Side-chain replacements in an antibody Fv modelled against a clostridial DUF3006 protein

The binder covers a surface made of an arginine-bearing loop with an exposed phenylalanine, the short strand that follows it, and one face of an acidic helix. This surface belongs to a DUF3006 family protein from Clostridia, and the sequence used may be a single domain. All structures and binding effects described here come from computed models of the complex, and none is measured.

Target sequence: MKIVVGEVMENVIVCESDRETLRLPRELFPRRVFPGDAADYEDGKVTMWDEEQQVEEEQVAMLFKMLM

Starting Fv: VH: EVKLVESGGGLVKPGGSLKLSCAASGFPIAISWMSWVRQTADKRLEWVASIKLGGYQYYSGSVKGRFTISRDIARNILYLQMSSLRSEDTAMYYCARENSKTKSLDHWGQGTLVTVSS VL: DVVVTQTPLSLPVSLGDQASISCRSSEVFLEGNEDIFLEWYLQKPGQSPKLLIYKASNRFPGVPDRFSGSGSGTDFTLKISRVEAEDLGVYYCFDSTHLPFKFGGGTKLEIK

In silico complex, binder last:
Amino acid sequence: MKIVVGEVMENVIVCESDRETLRLPRELFPRRVFPGDAADYEDGKVTMWDEEQQVEEEQVAMLFKMLM
Amino acid sequence: EVKLVESGGGLVKPGGSLKLSCAASGFPIAISWMSWVRQTADKRLEWVASIKLGGYQYYSGSVKGRFTISRDIARNILYLQMSSLRSEDTAMYYCARENSKTKSLDHWGQGTLVTVSS
Amino acid sequence: DVVVTQTPLSLPVSLGDQASISCRSSEVFLEGNEDIFLEWYLQKPGQSPKLLIYKASNRFPGVPDRFSGSGSGTDFTLKISRVEAEDLGVYYCFDSTHLPFKFGGGTKLEIK
Repeated sequence: MKIVVGEVMENVIVCESDRETLRLPRELFPRRVFPGDAADYEDGKVTMWDEEQQVEEEQVAMLFKMLM
Repeated sequence: EVKLVESGGGLVKPGGSLKLSCAASGFPIAISWMSWVRQTADKRLEWVASIKLGGYQYYSGSVKGRFTISRDIARNILYLQMSSLRSEDTAMYYCARENSKTKSLDHWGQGTLVTVSS
Repeated sequence: DVVVTQTPLSLPVSLGDQASISCRSSEVFLEGNEDIFLEWYLQKPGQSPKLLIYKASNRFPGVPDRFSGSGSGTDFTLKISRVEAEDLGVYYCFDSTHLPFKFGGGTKLEIK
């Protein structure tokens, strides 16, 4: 599922999904991770979105907003 | 060609406010990580604030709660709203772009001088 | 907050000398397969800073091969194999791995 990084703490990353707030172990994330970063969370594994994925997703969301 | 041009600097009293602009050309700021970096008279560089492509904002501890980074995507302009200014905010303020491949500040503007003095 | 310390603060050289500048961080830049986001910038007199080295050891396009970056953990080095007049100015390292981002205090490369 899609998550967005909220708060980066020493041992915990607080993330937001479309339904809930998640508190995930810091070690699931790369060292260079910042609030606002998007990722996929599946079966206990975090996979960070690259900039290309982030741009495409925002462009699609913006288009849907305009059409609605 | 990438170009960044800062403006809006000047002389202001302590406690005052000032809004800096950075006009960007040759790339869209909407998809770029943009930063403000300042340089004091002793030549020290200090990162001030950044805004990432998704609009998330980051601040140094020295300016958090007093400064606001923002942008006008349609006009391709980055802003820094400064409030509650202090003498230690006196510096040359640079606008800089992060290169998406290297994750480093590959283009800097010429800077705009902010002087906070009684 | 991370503390980034550069040494020396002033580095007097003769043209053609080898120069070496150290950058030390209070936070460890480890490890495994991840990139190290430490950068080097040069500010020549009257100019804005310019990128030299990204990700600790990669020369930015157009940077002469006499510049090299190395290091890991907490300790990083910029070397200039043969100093030229155009290399004079102030060098800064920059930690872009850890928020809040921090510059080193700068190293002035100057003629002795």

Binder residues carry the prefix H: (heavy chain) or L: (light chain), and target residues carry none. Numbering is sequential along each chain. Each candidate is made from the incumbent, the best design so far, and compared with it.

The first candidate is H:Ser100→Gly/L:Leu30→Phe/L:Phe37→Gln. The serine grazes Glu51, the leucine backbone hydrogen-bonds to Arg31, and the phenylalanine lies against Arg32. It comes out behind in the prediction, with no reliable pose. Removing a ring from beside Arg32 may be costly, but the three effects cannot be separated.

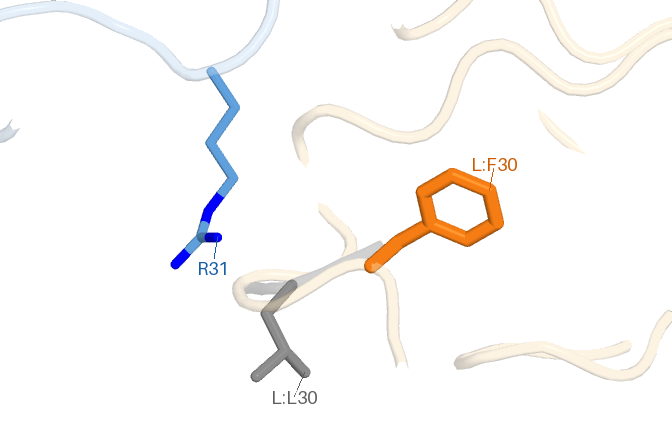
L:Leu30→Phe near Arg31, with the old side chain gray, the new one orange and target residues blue. Here and below, any dashes link polar atoms that lie close in one sampled model; a bond that most other predictions lack is treated as absent in the text.

In H:Gly54→Glu/L:Val28→Ile/L:Phe37→Met, the original residues brush Glu58, brush Arg31 and pack against Arg32, respectively. The modelled interface deteriorates, and the binder's placement becomes uncertain. A new carboxylate near Glu58 could be repelled, and the ring beside Arg32 is again missing.

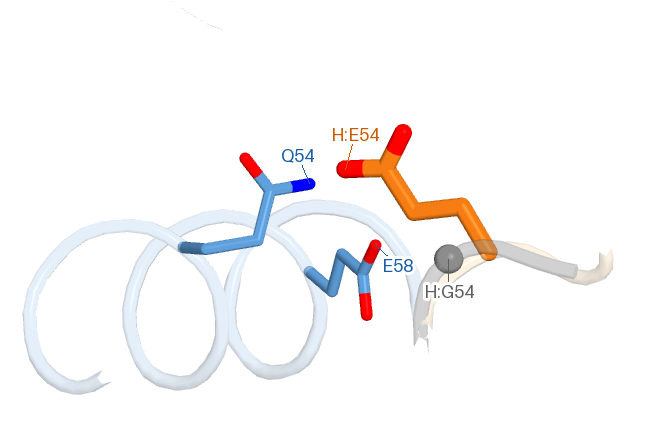
H:Gly54→Glu, laid onto the earlier design's pose, with Gln54 and Glu58.

H:Leu53→Tyr/L:Leu99→Tyr replaces a CDR-H2 leucine resting on Glu51 and Gln54 and a CDR-L3 leucine resting on Phe34. The pair is predicted to weaken binding. No dependable pose emerges, so crowding by the larger rings is only a conjecture.

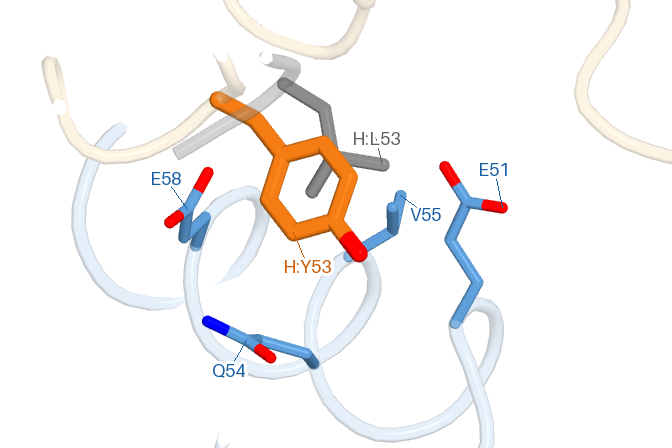
H:Leu53→Tyr with Glu51, Gln54, Val55 and Glu58.

Next is H:Ile31→Phe/H:Tyr58→Arg/L:Phe37→Tyr. The isoleucine contacts Val55 and the phenylalanine Arg32, while the tyrosine covers Phe34 and Pro35 and hydrogen-bonds to the Pro35 backbone. This candidate falls behind in the prediction and cannot be placed with confidence. Arginine may be a poor substitute for a ring on that nonpolar patch.

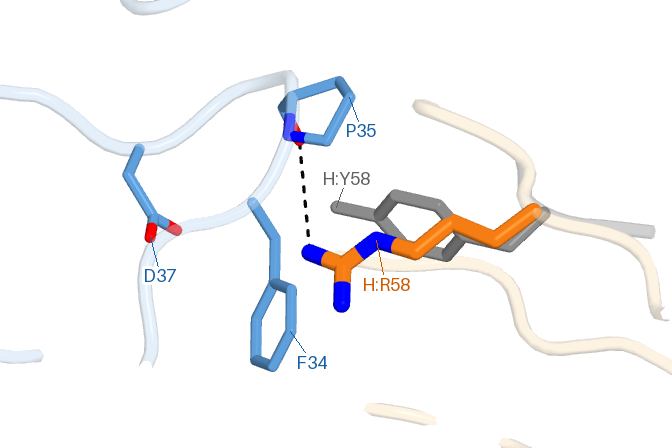
H:Tyr58→Arg with Phe34, Pro35 and Asp37.

H:Lys52→Arg/L:His98→Arg alters a lysine that pairs with Asp37 and hydrogen-bonds to the Gly36 backbone, along with a histidine lacking steady contact. The modelled interface improves, and this becomes the incumbent. H:Arg52 keeps the salt bridge without the Gly36 bond, and nearby H:Leu53 and H:Gly54 now reach Glu58. L:Arg98 sits near the like-charged Arg26, so the heavy-chain replacement is the likelier source of the gain, though it is not tested alone.

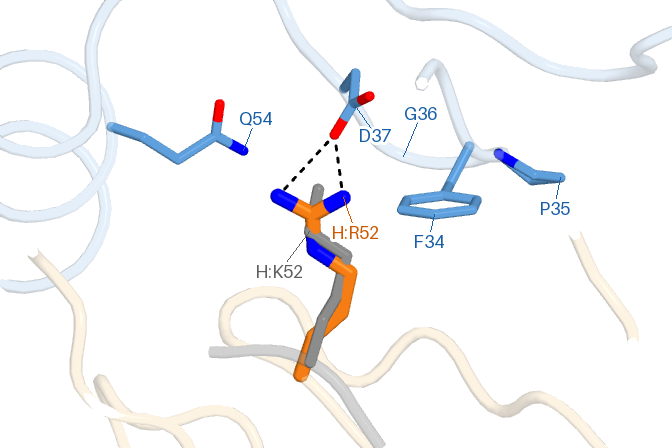
H:Lys52→Arg with Phe34, Pro35, Gly36, Asp37 and Gln54.

L:Phe29→Thr/L:Phe101→Tyr changes one ring that skims Arg31 and another that packs against Phe34. Predicted binding weakens, and the pose is unresolved. The added hydroxyl may suit the nonpolar surroundings of Phe34 poorly, or the ring at L:29 may matter more than its light contact suggests.

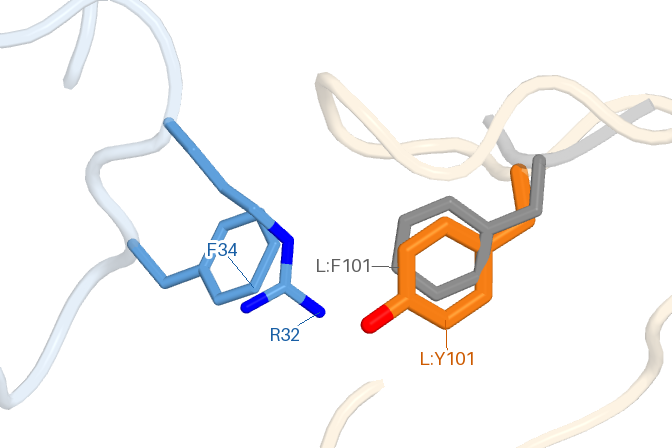
L:Phe101→Tyr with Arg32 and Phe34.

H:Tyr58→Lys/L:Ser96→Ala/L:Leu99→Phe involves two residues flanking Phe34 and a serine whose backbone hydrogen-bonds to Arg32. The candidate comes out far behind in the prediction, without a trustworthy pose. Changing both neighbours of Phe34 plausibly disrupts its enclosure, and lysine cannot supply the flat face that tyrosine offers Pro35.

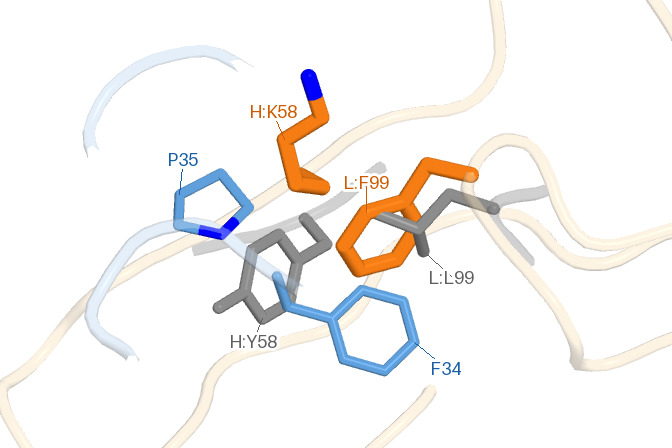
H:Tyr58→Lys and L:Leu99→Phe with Phe34 and Pro35.

In H:Asn99→Asp/L:Phe37→Tyr, the asparagine has no persistent target contact and the phenylalanine lies on Arg32. The combination is predicted to strengthen binding and is carried forward. L:Tyr37 still packs on Arg32, H:Asp99 stays clear of the target, and the H:Gly54 bond to Glu58 disappears. These contacts do not explain the gain. They do show that tyrosine can be accommodated at L:37, which points to the heavy-chain replacements in the earlier candidate containing it.

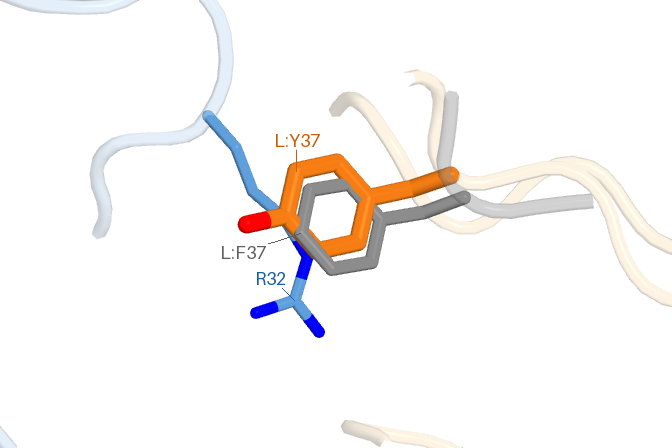
L:Phe37→Tyr with Arg32.

H:Ile31→Leu/H:Met34→Ile changes two CDR-H1 residues, the first touching Val55 and the second making no regular contact. It comes out ahead in the prediction and takes over as incumbent. H:Leu31 spans Val55, Glu58 and Gln59, while H:Ile34 remains outside the interface. Elsewhere, the L:Phe29 backbone gains a hydrogen bond to Arg31 and H:Tyr56 leaves Pro35. Leucine branches farther from the backbone and probably fits the helix better, although H:Ile34 could help indirectly.

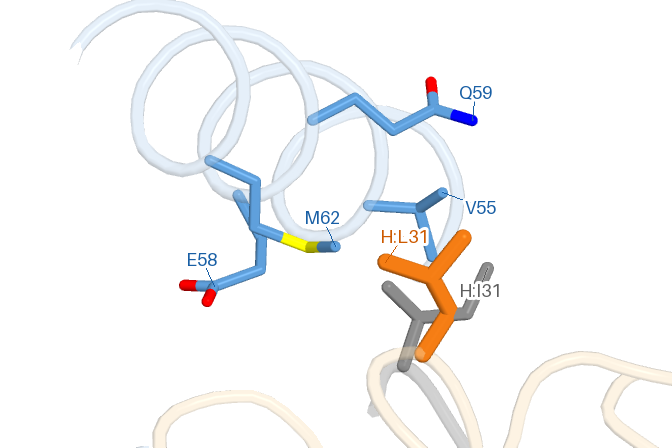
H:Ile31→Leu with Val55, Glu58, Gln59 and Met62.

The next candidate is H:Leu53→Ile/L:Arg98→Pro/L:Leu99→Gln. In the incumbent, H:Leu53 lies along Gln54, Val55 and Glu58, L:Arg98 grazes Phe34, and L:Leu99 packs against it. The modelled interface deteriorates sharply. H:Ile53 loses Gln54 and L:Gln99 hardly reaches Phe34. Although L:Pro98 contacts Arg32 and Phe34, L:Phe29 and L:Thr97 both give up their hold on Arg31. A polar side chain beside Phe34 and a proline constraining CDR-L3 are both plausible causes.

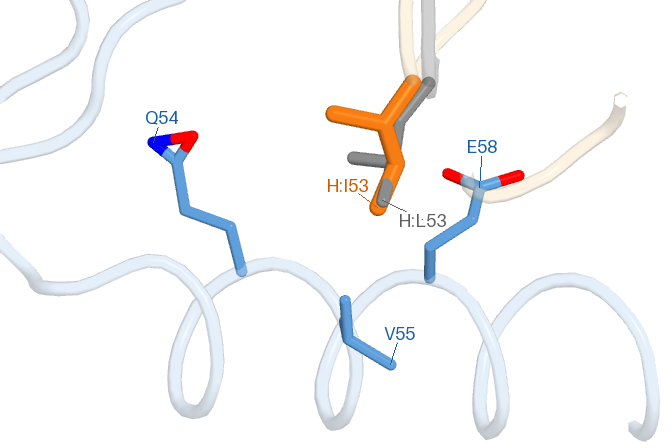
H:Leu53→Ile with Gln54, Val55 and Glu58.

H:Lys103→Arg/L:Phe29→Asp replaces a CDR-H3 lysine that pairs with Glu51 and leans on Arg32, and the phenylalanine whose backbone bonds to Arg31. Binding is predicted to weaken. L:Asp29 forms a salt bridge with Arg31 and H:Arg52 gains one with Glu51. However, H:Arg103 only packs on Glu51 and brings its charge close to Arg32, which loses its bridge to H:Glu98. The new ion pairs apparently fail to make up for the disturbed ones or the lost ring.

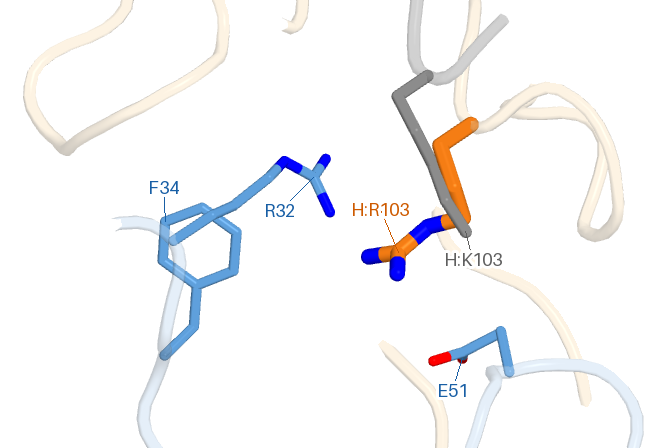
H:Lys103→Arg with Arg32, Phe34 and Glu51.

L:Phe29→Asn/L:Asp35→Ser/L:Tyr37→Ile reworks CDR-L1, where these residues respectively bond to Arg31 through the backbone, brush Arg31 and pack on Arg32. The prediction puts it behind the incumbent. L:Ser35 and L:Ile37 keep similar contacts, but L:Asn29 merely grazes Glu10, and L:Glu34 loses its hydrogen bond to the Arg31 backbone. Removing two rings and an acid likely leaves the loop less suited to the arginines.

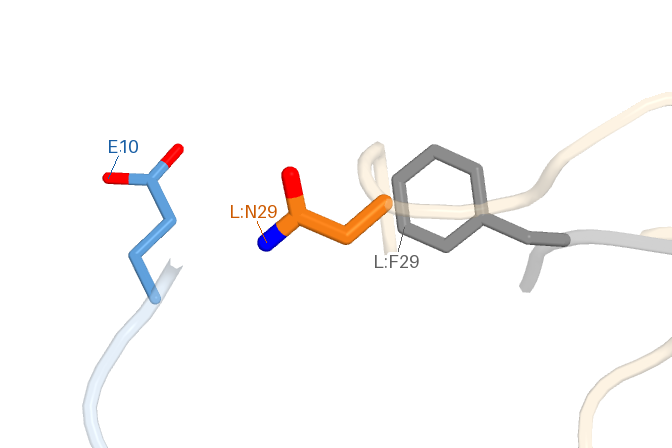
L:Phe29→Asn near Glu10, with the old binder laid onto the new pose.

L:Phe29→Ser/L:Leu99→Val shrinks the residues that meet Arg31 and Phe34. The modelled interface deteriorates markedly. L:Ser29 has no lasting contact, while L:Val99 still touches Phe34. The lost Arg31 contact may contribute, and the shorter valine may fill the space beside Phe34 less well.

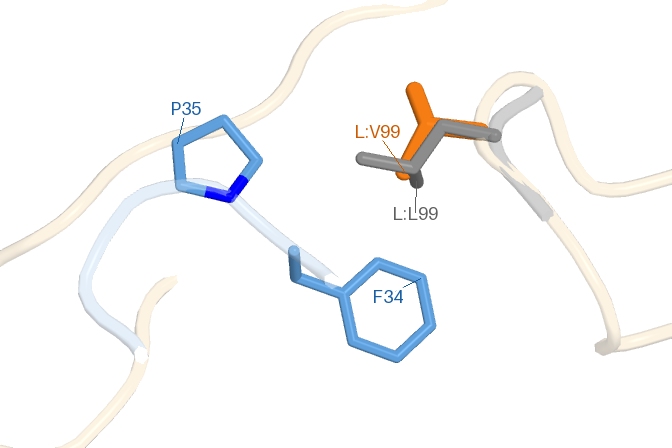
L:Leu99→Val with Phe34 and Pro35.

In H:Tyr56→Asn/H:Glu98→Trp/L:Thr97→Tyr, the tyrosine rests on Gly36 and the threonine on Arg31, while the glutamate pairs with Arg32 despite lying near Glu51. This candidate comes out behind in the prediction. H:Asn56 contacts Pro35, and L:Tyr97 packs on Arg32 and bonds to it through the backbone, but H:Trp98 scarcely touches that arginine. The broken salt bridge is a likely cost, and contacts with Pro30, Arg31 and Glu58 also lapse elsewhere.

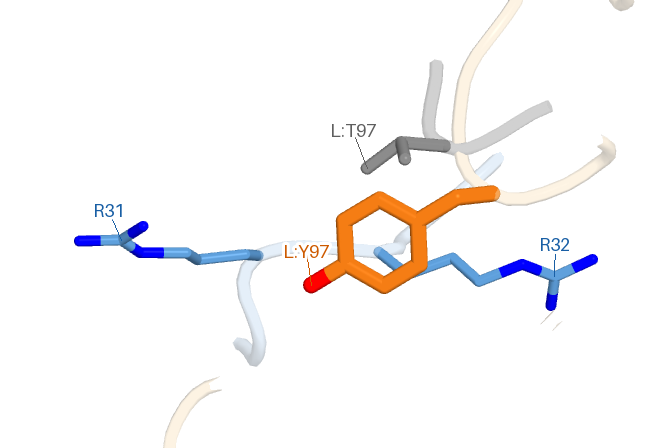
L:Thr97→Tyr with Arg31 and Arg32.

L:Phe29→Tyr/L:Tyr37→Trp/L:Arg98→Tyr changes residues that respectively bond to Arg31 through the backbone, pack on Arg32 and skim Phe34. It is predicted to strengthen binding and is adopted. Both new tyrosines pack on Arg31, L:Trp37 lies on Arg32, and H:Tyr56 regains Pro35. Aromatic faces pair well with arginine, and removing a positive charge near this basic patch may also help, but no single replacement can take the credit.

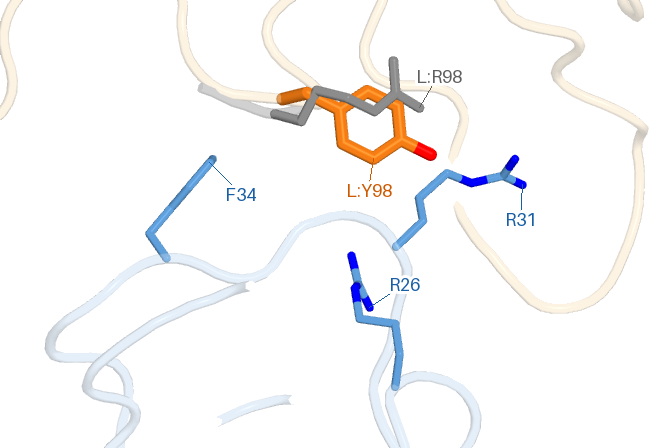
L:Arg98→Tyr with Arg26, Arg31 and Phe34.

This design is the best overall, coming out far ahead of the start in the prediction with a confidently modelled interface. Relative to the start, it carries H:Ile31→Leu/H:Met34→Ile/H:Lys52→Arg/H:Asn99→Asp/L:Phe29→Tyr/L:Phe37→Trp/L:His98→Tyr.

Final Fv: VH: EVKLVESGGGLVKPGGSLKLSCAASGFPIALSWISWVRQTADKRLEWVASIRLGGYQYYSGSVKGRFTISRDIARNILYLQMSSLRSEDTAMYYCAREDSKTKSLDHWGQGTLVTVSS VL: DVVVTQTPLSLPVSLGDQASISCRSSEVYLEGNEDIWLEWYLQKPGQSPKLLIYKASNRFPGVPDRFSGSGSGTDFTLKISRVEAEDLGVYYCFDSTYLPFKFGGGTKLEIK

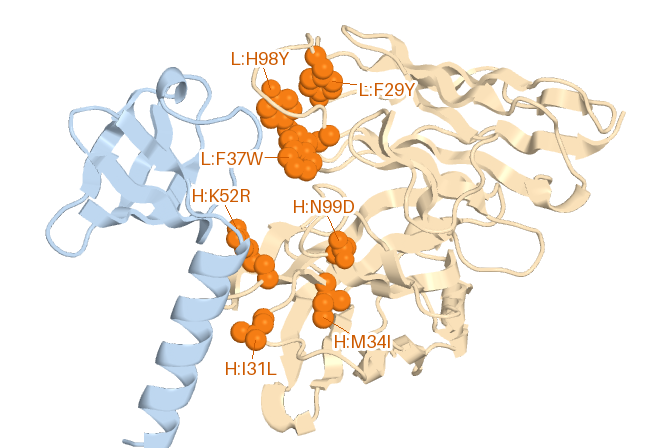
The whole final complex, with the target pale blue, the binder pale orange and side chains that differ from the start as orange spheres.

The predictions favor aromatic rings against the target's loop arginines, with tyrosines at L:29 and L:98 for Arg31 and tryptophan or tyrosine at L:37 for Arg32. They favor a largely nonpolar enclosure for Phe34 and Pro35, built from H:Trp33, H:Tyr58, L:Leu99 and L:Phe101. Leucines at H:31 and H:53 suit the helix around Val55. The preferred charge pairs are H:Arg52 with Asp37, H:Glu98 with Arg32 and H:Lys103 with Glu51.

The models argue against small polar residues at L:29, nonaromatic residues at L:37, basic residues at H:58, and disturbing the CDR-H3 salt bridges. Every candidate that replaces L:Leu99, whether with something larger, smaller or more polar, also falls behind in the prediction. Because replacements are always tested in groups, these preferences are inferences, firmest where the same pattern recurs across candidates.